Interviewer: What is the target?

Designer: A Fido domain-containing protein from the Microgenomates group, possibly a single domain of it. The site is mostly helical, with hydrophobic and charged side chains beside an exposed loop. Every structure and outcome here is a computed prediction, untested by experiment.

Interviewer: The target sequence is: MKYLTVDEVVAMHSGVIKQFGGLPGIHSFDLLYSAIERPKATFGGDDLYETIFDKAAALIHSLILNHPFVDGNKRTAFVSLARFLYINKVKFMANQREIVSYFLNIEQKKPTIRLIASWINKHCQ

The starting binder, a nanobody, is: EVQLVESGGGLVQAGGSLRLSCVASGINLSTRLLAWYRQPPGNERDWVATILLGEKRYADSVKGRFTVSRDNAKNTLYLQMNSLEPEDTATYYCWDFVSSIWGQGTLVTVSS

Modelled complex:
């Protein structure tokens, strides 16, 4: 299992801000670090997020809802999801309308991590 | 393996047009952050245009003259370049943020 680093996510965020606008900067480093480390969380020596889809869901749930960056959290969450799946050799196959619609749904409806993982699983090969 | 191959570069007179293509393999373009960059002779690579989830962005120097688009069926990213100026002379690259992979580039030369 390969995980994203804080440096990678910050680099992706910088690219998102440079190209799409918004205020730069990290709102809370603690929230950023927590989001990046969440997929590795354990309880009683076992992974709290068992599957790659559970881990990916935990990552984007935190990035979208906890707002570790000043701006660009949703776009950064999308790019982070795509990279997390890529480095673990999982093929992400969603159309743009579905991605936009679902990420807005996460922000507005705050679904459980289980539901987010199910959505990611449906769109992976 | 992710592979990006640019084409469509060449020599063109100022005021002319070119259309660049970037054919991708090993990825689904709809789930990627793809960008066009250019490297003028003796200079750094500069961002030109990006498309993310249907949203398009352009550097100020090309706004109104260049259009980025994609064809998901052909897994191809395009850059339509109109009203070309000598300062647009550069090697043009496509880049995937997610894989950190560059294409090999295609040279555009705009003569005055």
């Amino acid at each position: 299992m390969k995980y994203l680093t804080v440096d990678e996510v910050v680099a992706m965020h910088s690219g998102v801000i440079k190209q799409f606008g918004g205020l730069p900067g990290i709102h809370s480093f603690d929230l950023l670090y927590s989001a990046i480390e969440r997929p590795k969380a354990t309880f009683g020596g076992d992974d709290l997020y068992e599957t790659i889809f559970d881990k990916a869901a935990a990552l984007i749930h935190s990035l979208i809802l906890n707002h570790p960056f000043v701006d660009g959290n949703k776009r950064t969450a999308f790019v982070s999801l795509a990279r997390f799946l890529y480095i673990n050799k999982v093929k992400f196959m969603a159309n743009q309308r579905e991605i936009v619609s679902y990420f807005l749904n996460i922000e507005q409806k705050k679904p459980t991590i289980r539901l987010i993982a199910s959505w990611i699983n449906k769109h992976c090969q | 393996e992710v592979q990006l191959v640019e084409s469509g570069g060449g020599l063109v007179q100022a005021g002319g047009s070119l259309r660049l293509s970037c054919v991708a393999s090993g990825i689904n373009l709809s789930t990627r952050l793809l960008a066009w960059y250019r490297q003028p002779p003796g200079n750094e690579r500069d961002w030109v245009a990006t498309i993310l989830l249907g949203e398009k962005r352009y550097a100020d120097s090309v706004k109104g003259r260049f259009t980025v688009s994609r064809d998901n069926a052909k897994n191809t990213l395009y850059l339509q370049m109109n009203s070309l100026e000598p300062e647009d002379t550069a090697t043009y690259y496509c880049w995937d943020f997610v894989s950190s992979i560059w294409g090999q580039g295609t040279l555009v030369t705009v003569s005055s």

Numbering each chain sequentially, how do they meet?

Designer: The binder's CDR1 follows the target's F92–A94 loop, CDR2 covers the area around F20, F78 and V100, and CDR3 lies against R83 and Y86.

Interviewer: The first variant puts L53R, F97I and S99A into the binder. What do the old residues touch?

Designer: L53 nestles among the target's F78, Q96, I99 and V100, F97 meets G15 and Q19, and S99 rests on Y86. The modelled interface deteriorates sharply, with no reliable placement of the binder. A charge in L53's greasy pocket is a plausible cause, though the substitutions cannot be separated.

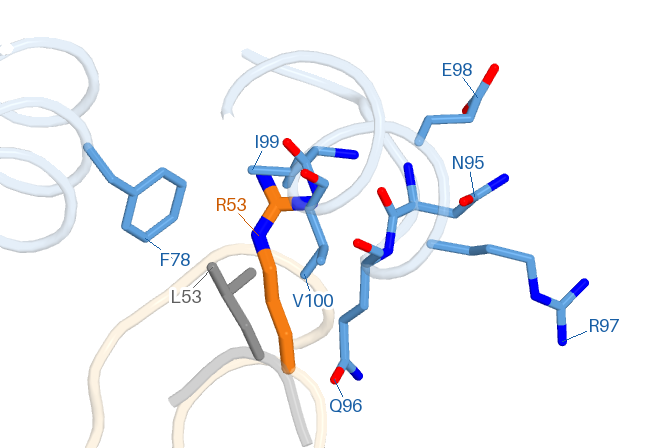
L53R overlaid on the parent's pose near F78, Q96, I99 and V100, with the old side chain gray, the new one orange and target residues blue. Here and below, any dashes link polar atoms that lie close in one sampled model; the text counts only contacts that most of the models share.

Interviewer: What about N28I, R57L and S99I?

Designer: N28 grazes the target loop and S99 touches Y86, while R57 lies on the target's Q19 and F20, near the like charge of R75. This comes out far behind in the prediction, without a trustworthy pose. Any relief of charge repulsion is apparently outweighed, but by what is unclear.

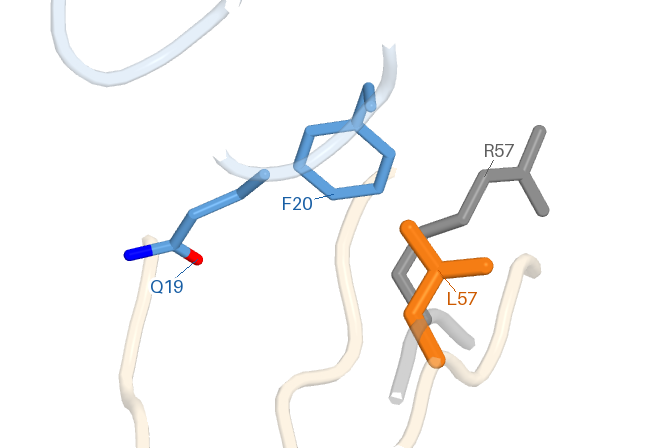
R57L beside the target's Q19 and F20.

Interviewer: And L53G, R57K and V98I?

Designer: L53 and R57 sit as before. V98 contacts the target's A82, R83 and Y86, and its backbone hydrogen-bonds to R83. The set is predicted to diminish binding greatly, and the binder's position becomes uncertain. Glycine would leave L53's pocket empty, which may explain it.

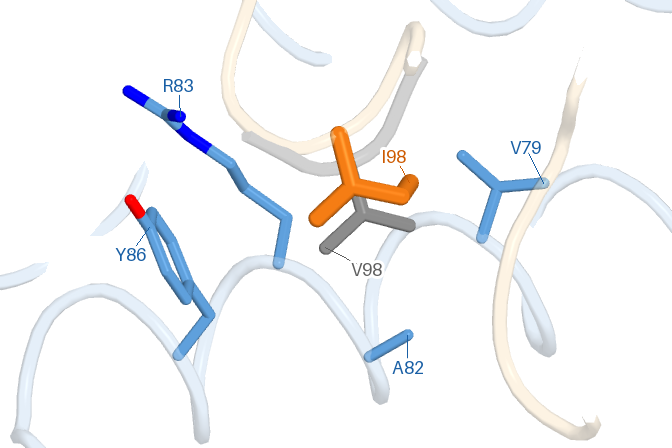
V98I among the target's V79, A82, R83 and Y86.

Interviewer: What does V98Y do alone?

Designer: It replaces that valine against A82, R83 and Y86, and is predicted to be severely deleterious. No dependable pose emerges. I infer that an aromatic ring is too bulky against this helix.

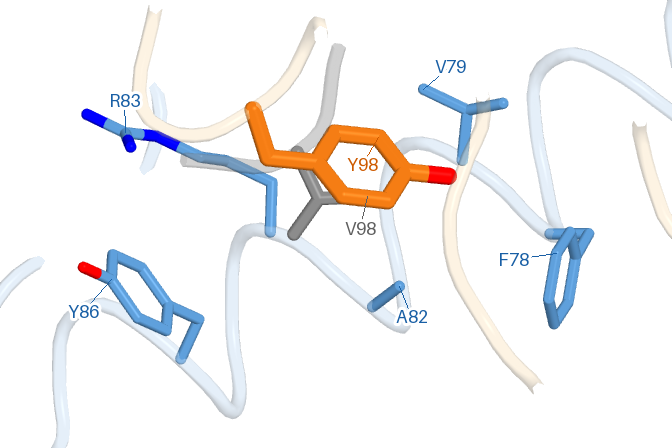
V98Y with the target's F78, V79, A82, R83 and Y86.

Interviewer: How about S30G, L52N and L53I?

Designer: S30 hydrogen-bonds to the target's A94 backbone, L52 lies against F20, R75 and F78, and L53 fills the neighbouring pocket. The variant falls far behind in the prediction, with no convincing docking. Losing a hydroxyl, making a hydrophobic position polar and shifting a side chain's branch point could each contribute.

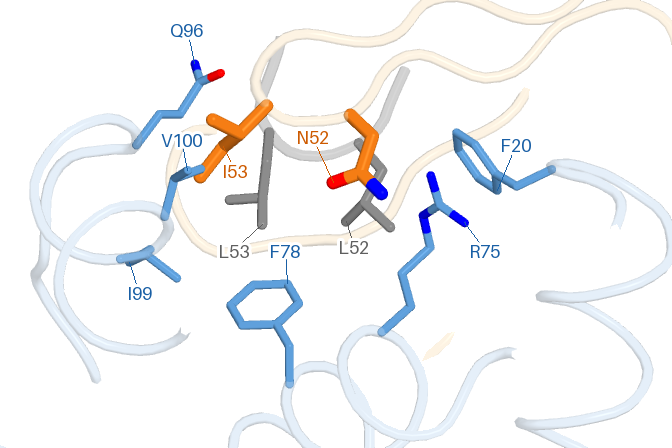
L53I and L52N overlaid on the parent's pose near the target's F20, R75, F78 and V100.

Interviewer: What happens with L33M?

Designer: L33 touches the target's F20 and V79. The modelled interface improves greatly, making this the parent. Methionine keeps those contacts and reaches V16 and Q19, although the binder's S30 loses its hydrogen bond and T31 some loop contact. The longer, flexible chain probably fills this space more fully.

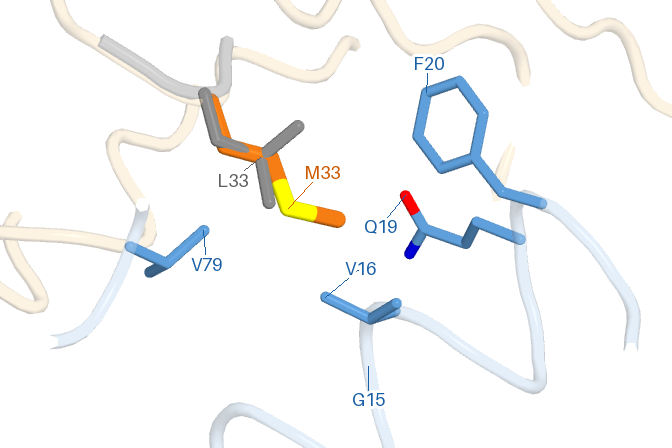
L33M near the target's V16, Q19, F20 and V79.

Interviewer: On that parent, what of I27Y, E55Q and S99K?

Designer: I27 brushes the target's Y86, which S99 also touches. E55 lies on F20 and forms a salt bridge with R75. Together the substitutions are predicted to diminish binding drastically, leaving the pose unresolved. Glutamine forfeits the salt bridge, and lysine adds positive charge near the target's R83; either might be responsible.

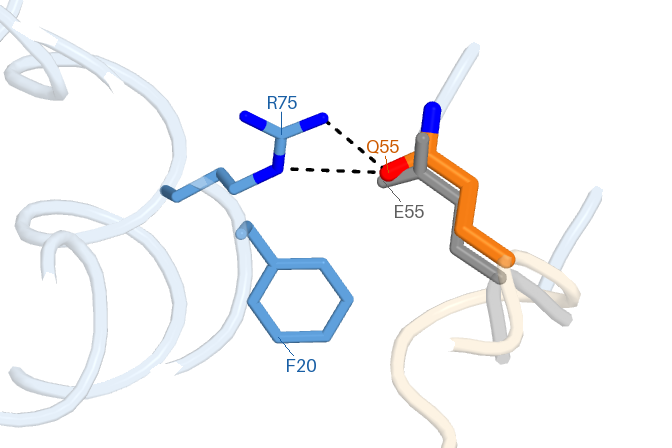
E55Q beside the target's F20 and R75.

Interviewer: And L52E, L53Y and G54L?

Designer: The leucines cover the patch around the target's F78, and G54's backbone hydrogen-bonds to Q96. The modelled interface deteriorates badly, and no credible arrangement remains. A carboxylate among aromatic rings or an oversized tyrosine could be the problem, but no single substitution can be blamed.

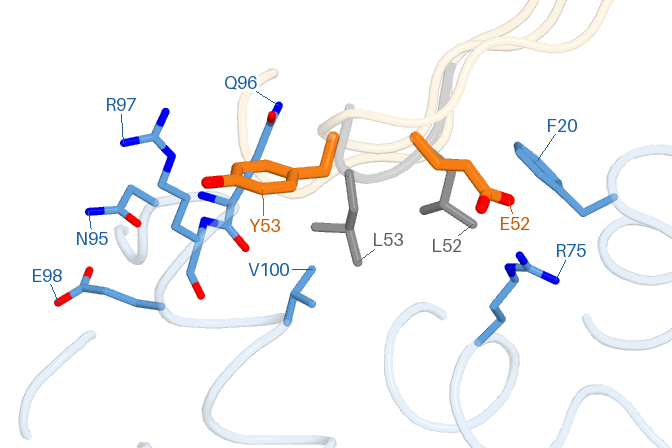
L53Y and L52E overlaid on the parent's pose near the target's F20, R75, Q96 and V100.

Interviewer: What about V98I by itself?

Designer: Valine occupies the spot by A82, R83 and Y86. The swap is predicted to be neutral, so the parent stays. Isoleucine adds contact with the target's V79 and the binder's S30 regains its hydrogen bond, but M33 loses the target's V16 and Y37 loses its bond to Q19. There seems to be room for an extra carbon, with gains and losses cancelling.

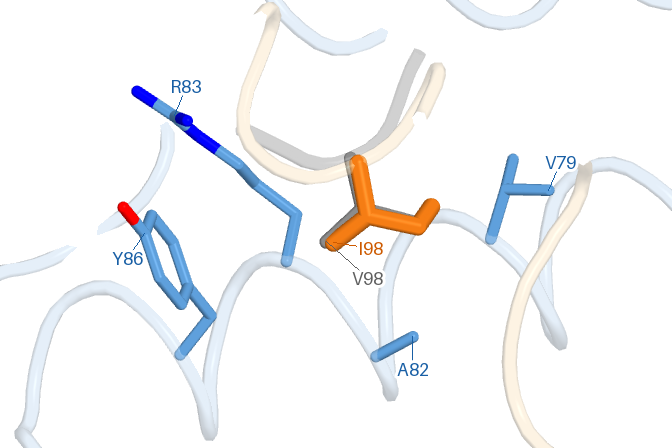
V98I against the target's V79, A82, R83 and Y86.

Interviewer: And N28S by itself?

Designer: In this parent N28 leans on the target's M93. The variant comes out about level in the prediction and is not kept. Serine only skims K91 and M93, suggesting that asparagine contributes little here.

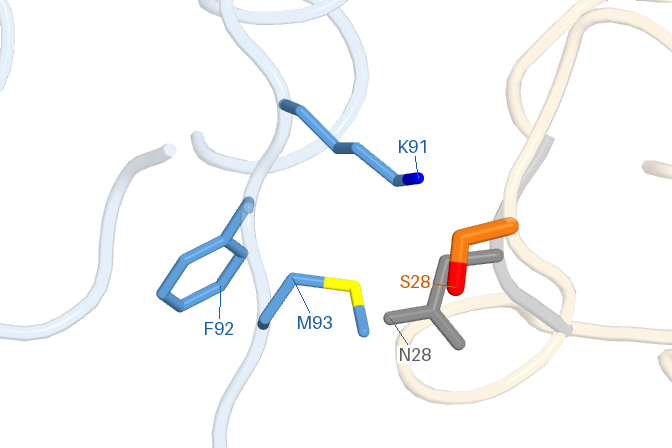
N28S beside the target's K91, F92 and M93.

Interviewer: Now take M33L, G54L and S100R.

Designer: M33 spans the target's V16, Q19, F20 and V79, G54 has its backbone bond to Q96, and S100 scarcely reaches R83. The combination is predicted to boost binding and becomes the parent. L33 retreats to F20 and V79, and L54 trades the backbone bond for packing against Q96, R97 and V100. R100 forms a salt bridge with the target's E8 and lies along R83 despite their like charges. The binder's S30 bonds to both A94 and Q96, while Y37 lets go of Q19. Since leucine at 33 trailed methionine earlier, the gain probably comes from L54, R100 or both.

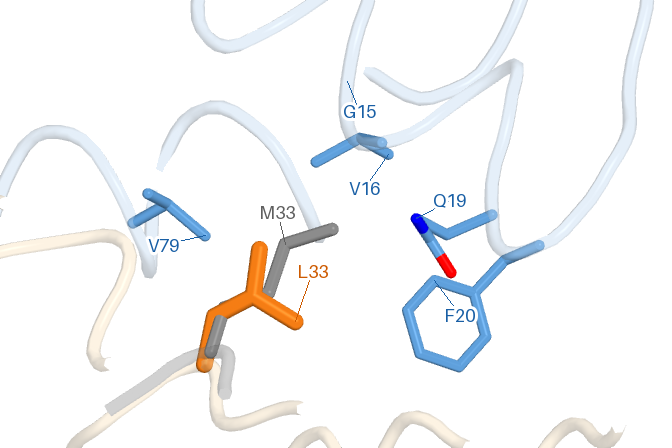
M33L near the target's V16, Q19, F20 and V79.

Interviewer: What do N28S, K56S and V98I do together?

Designer: N28 touches the target's M93, K56 hardly meets F20, and V98 sits as before. This comes out ahead in the prediction and is the new parent. The serines keep much the same contacts, and I98 picks up V79 as L33 releases it. N28S and V98I were each neutral on an earlier parent, so removing a lysine near the target's R75 may help, but the contacts don't settle it.

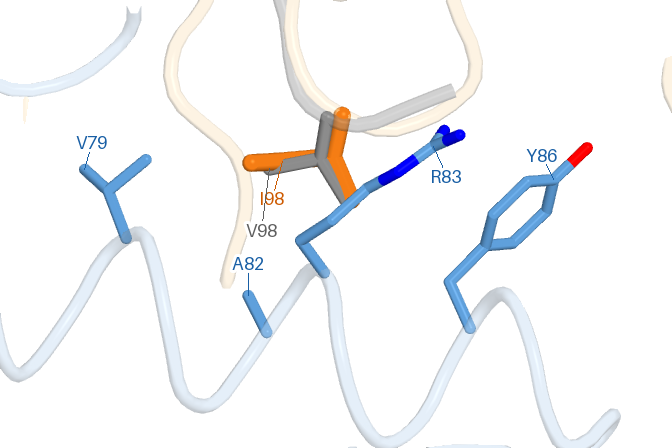
V98I with the target's V79, A82, R83 and Y86.

Interviewer: How does S99M fare?

Designer: S99 rests on the target's Y86. The substitution is predicted to be strongly deleterious. Methionine still touches Y86, but the binder's R100 loses its salt bridge to E8. The larger side chain may nudge CDR3 out of position.

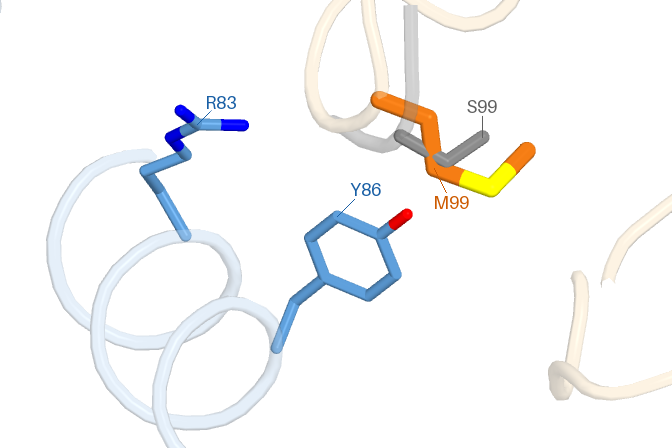
S99M beside the target's R83 and Y86.

Interviewer: What about S28N, S30G and L33A?

Designer: S28 contacts the target's M93, S30 hydrogen-bonds to A94 and Q96, and L33 touches F20. The modelled interface deteriorates. N28 keeps M93, but G30 loses both bonds, A33 merely grazes V79, and the binder's L52 slips off R75. Trimming positions 30 and 33 seems the likelier cause, as 28 tolerated either residue before.

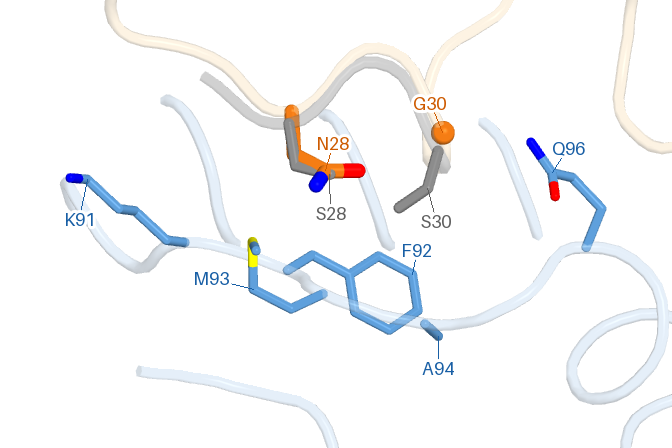
S30G and S28N along the target's K91–A94 loop and Q96.

Interviewer: And R32V, L54F and F97N?

Designer: R32 brushes the target's Y86, L54 covers Q96, R97 and V100, and F97 by now has no consistent target contact. These are predicted to diminish binding markedly. F54 keeps leucine's partners, V32 has no lasting contact, and N97 skims V79. Elsewhere the binder loses S28's contact with M93, S30's bond to Q96 and I98's packing on R83. Such scattered losses suggest shifted loops, perhaps because R32 or F97 supports the binder's own shape.

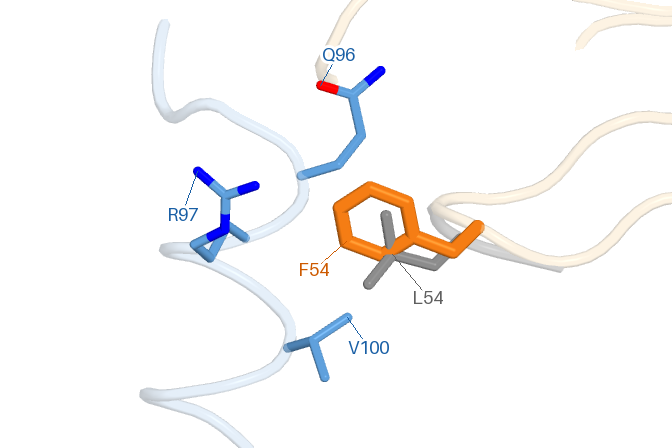
L54F against the target's Q96, R97 and V100.

Interviewer: What happens with L54G, I98V and R100S?

Designer: L54 lies on the target's Q96, R97 and V100, I98 on the helix from V79 to Y86, and R100 pairs with E8. In the prediction this lands far behind. G54 recovers its backbone bond, but leucine's packing, the contact from 98 to V79 and the salt bridge vanish. Modest gains by the binder's L33 and R57 come with losses at I27, S30 and R70. This supports the value of L54 and R100 without separating them.

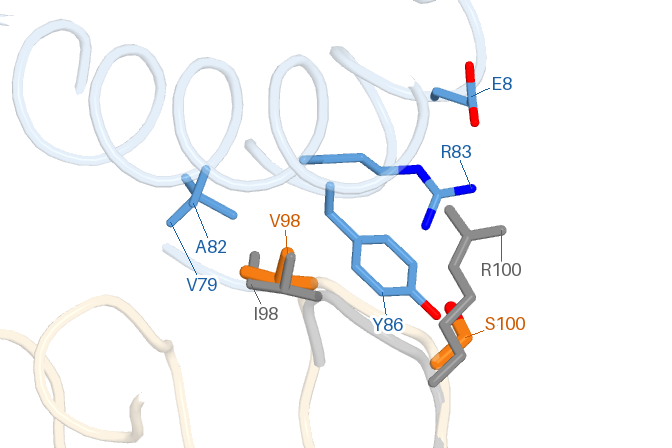
I98V and R100S near the target's E8, V79, R83 and Y86.

Interviewer: And R32S, E55D and I98V?

Designer: R32 is at the edge of the target's Y86, E55 meets F20 and R75, and I98 sits along the helix. The set is predicted to be deleterious. S32 makes no stable contact and D55 retains both F20 and the salt bridge, while V98 stops packing against V79 and R83, keeping its backbone bond. Looser packing may matter, though the other substitutions could too.

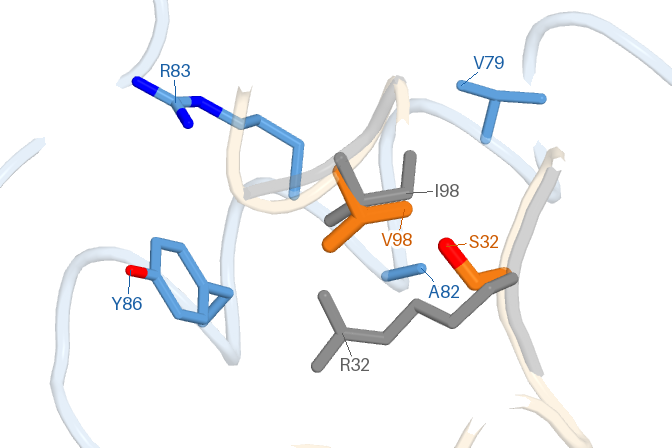
I98V and R32S near the target's V79, A82, R83 and Y86.

Interviewer: Which design is best overall?

Designer: The parent carrying N28S, G54L, K56S, V98I and S100R. Its modelled interface is confident and far ahead of the starting design's. The sequence is: EVQLVESGGGLVQAGGSLRLSCVASGISLSTRLLAWYRQPPGNERDWVATILLLESRYADSVKGRFTVSRDNAKNTLYLQMNSLEPEDTATYYCWDFISRIWGQGTLVTVSS

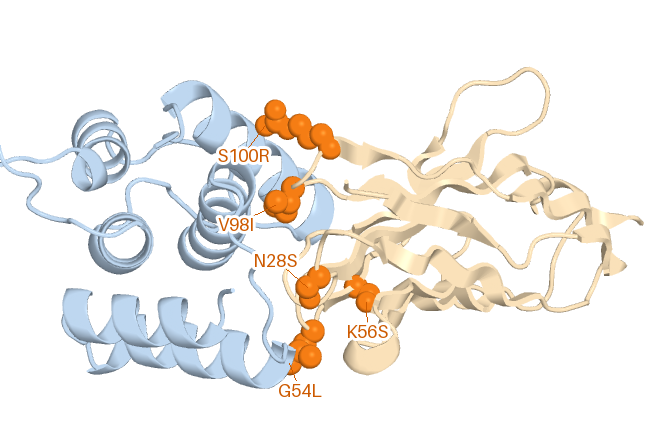
The whole final complex, with the target pale blue, the binder pale orange and side chains differing from the start as orange spheres.

Interviewer: So what does this target want from a binder?

Designer: The predictions favor leucines at binder positions 52, 53 and 54, covering the target's F20, F78, I99 and V100, with methionine or leucine at 33 against F20. Position 98 suits isoleucine or valine against A82, R83 and Y86, beside a small serine at 99. Around this packing they favor polar partners: S30 and T31 for the target loop's backbone, T50 for Q19, glutamate at 55 for R75 and arginine at 100 for E8.

The clearest things to avoid are tyrosine at 98 and methionine at 99, each predicted to be very costly alone. Replacing L52 or L53, shrinking 30 or 33, neutralizing E55, or altering R32, R57 or F97 also looks risky, though that evidence comes only from combined substitutions.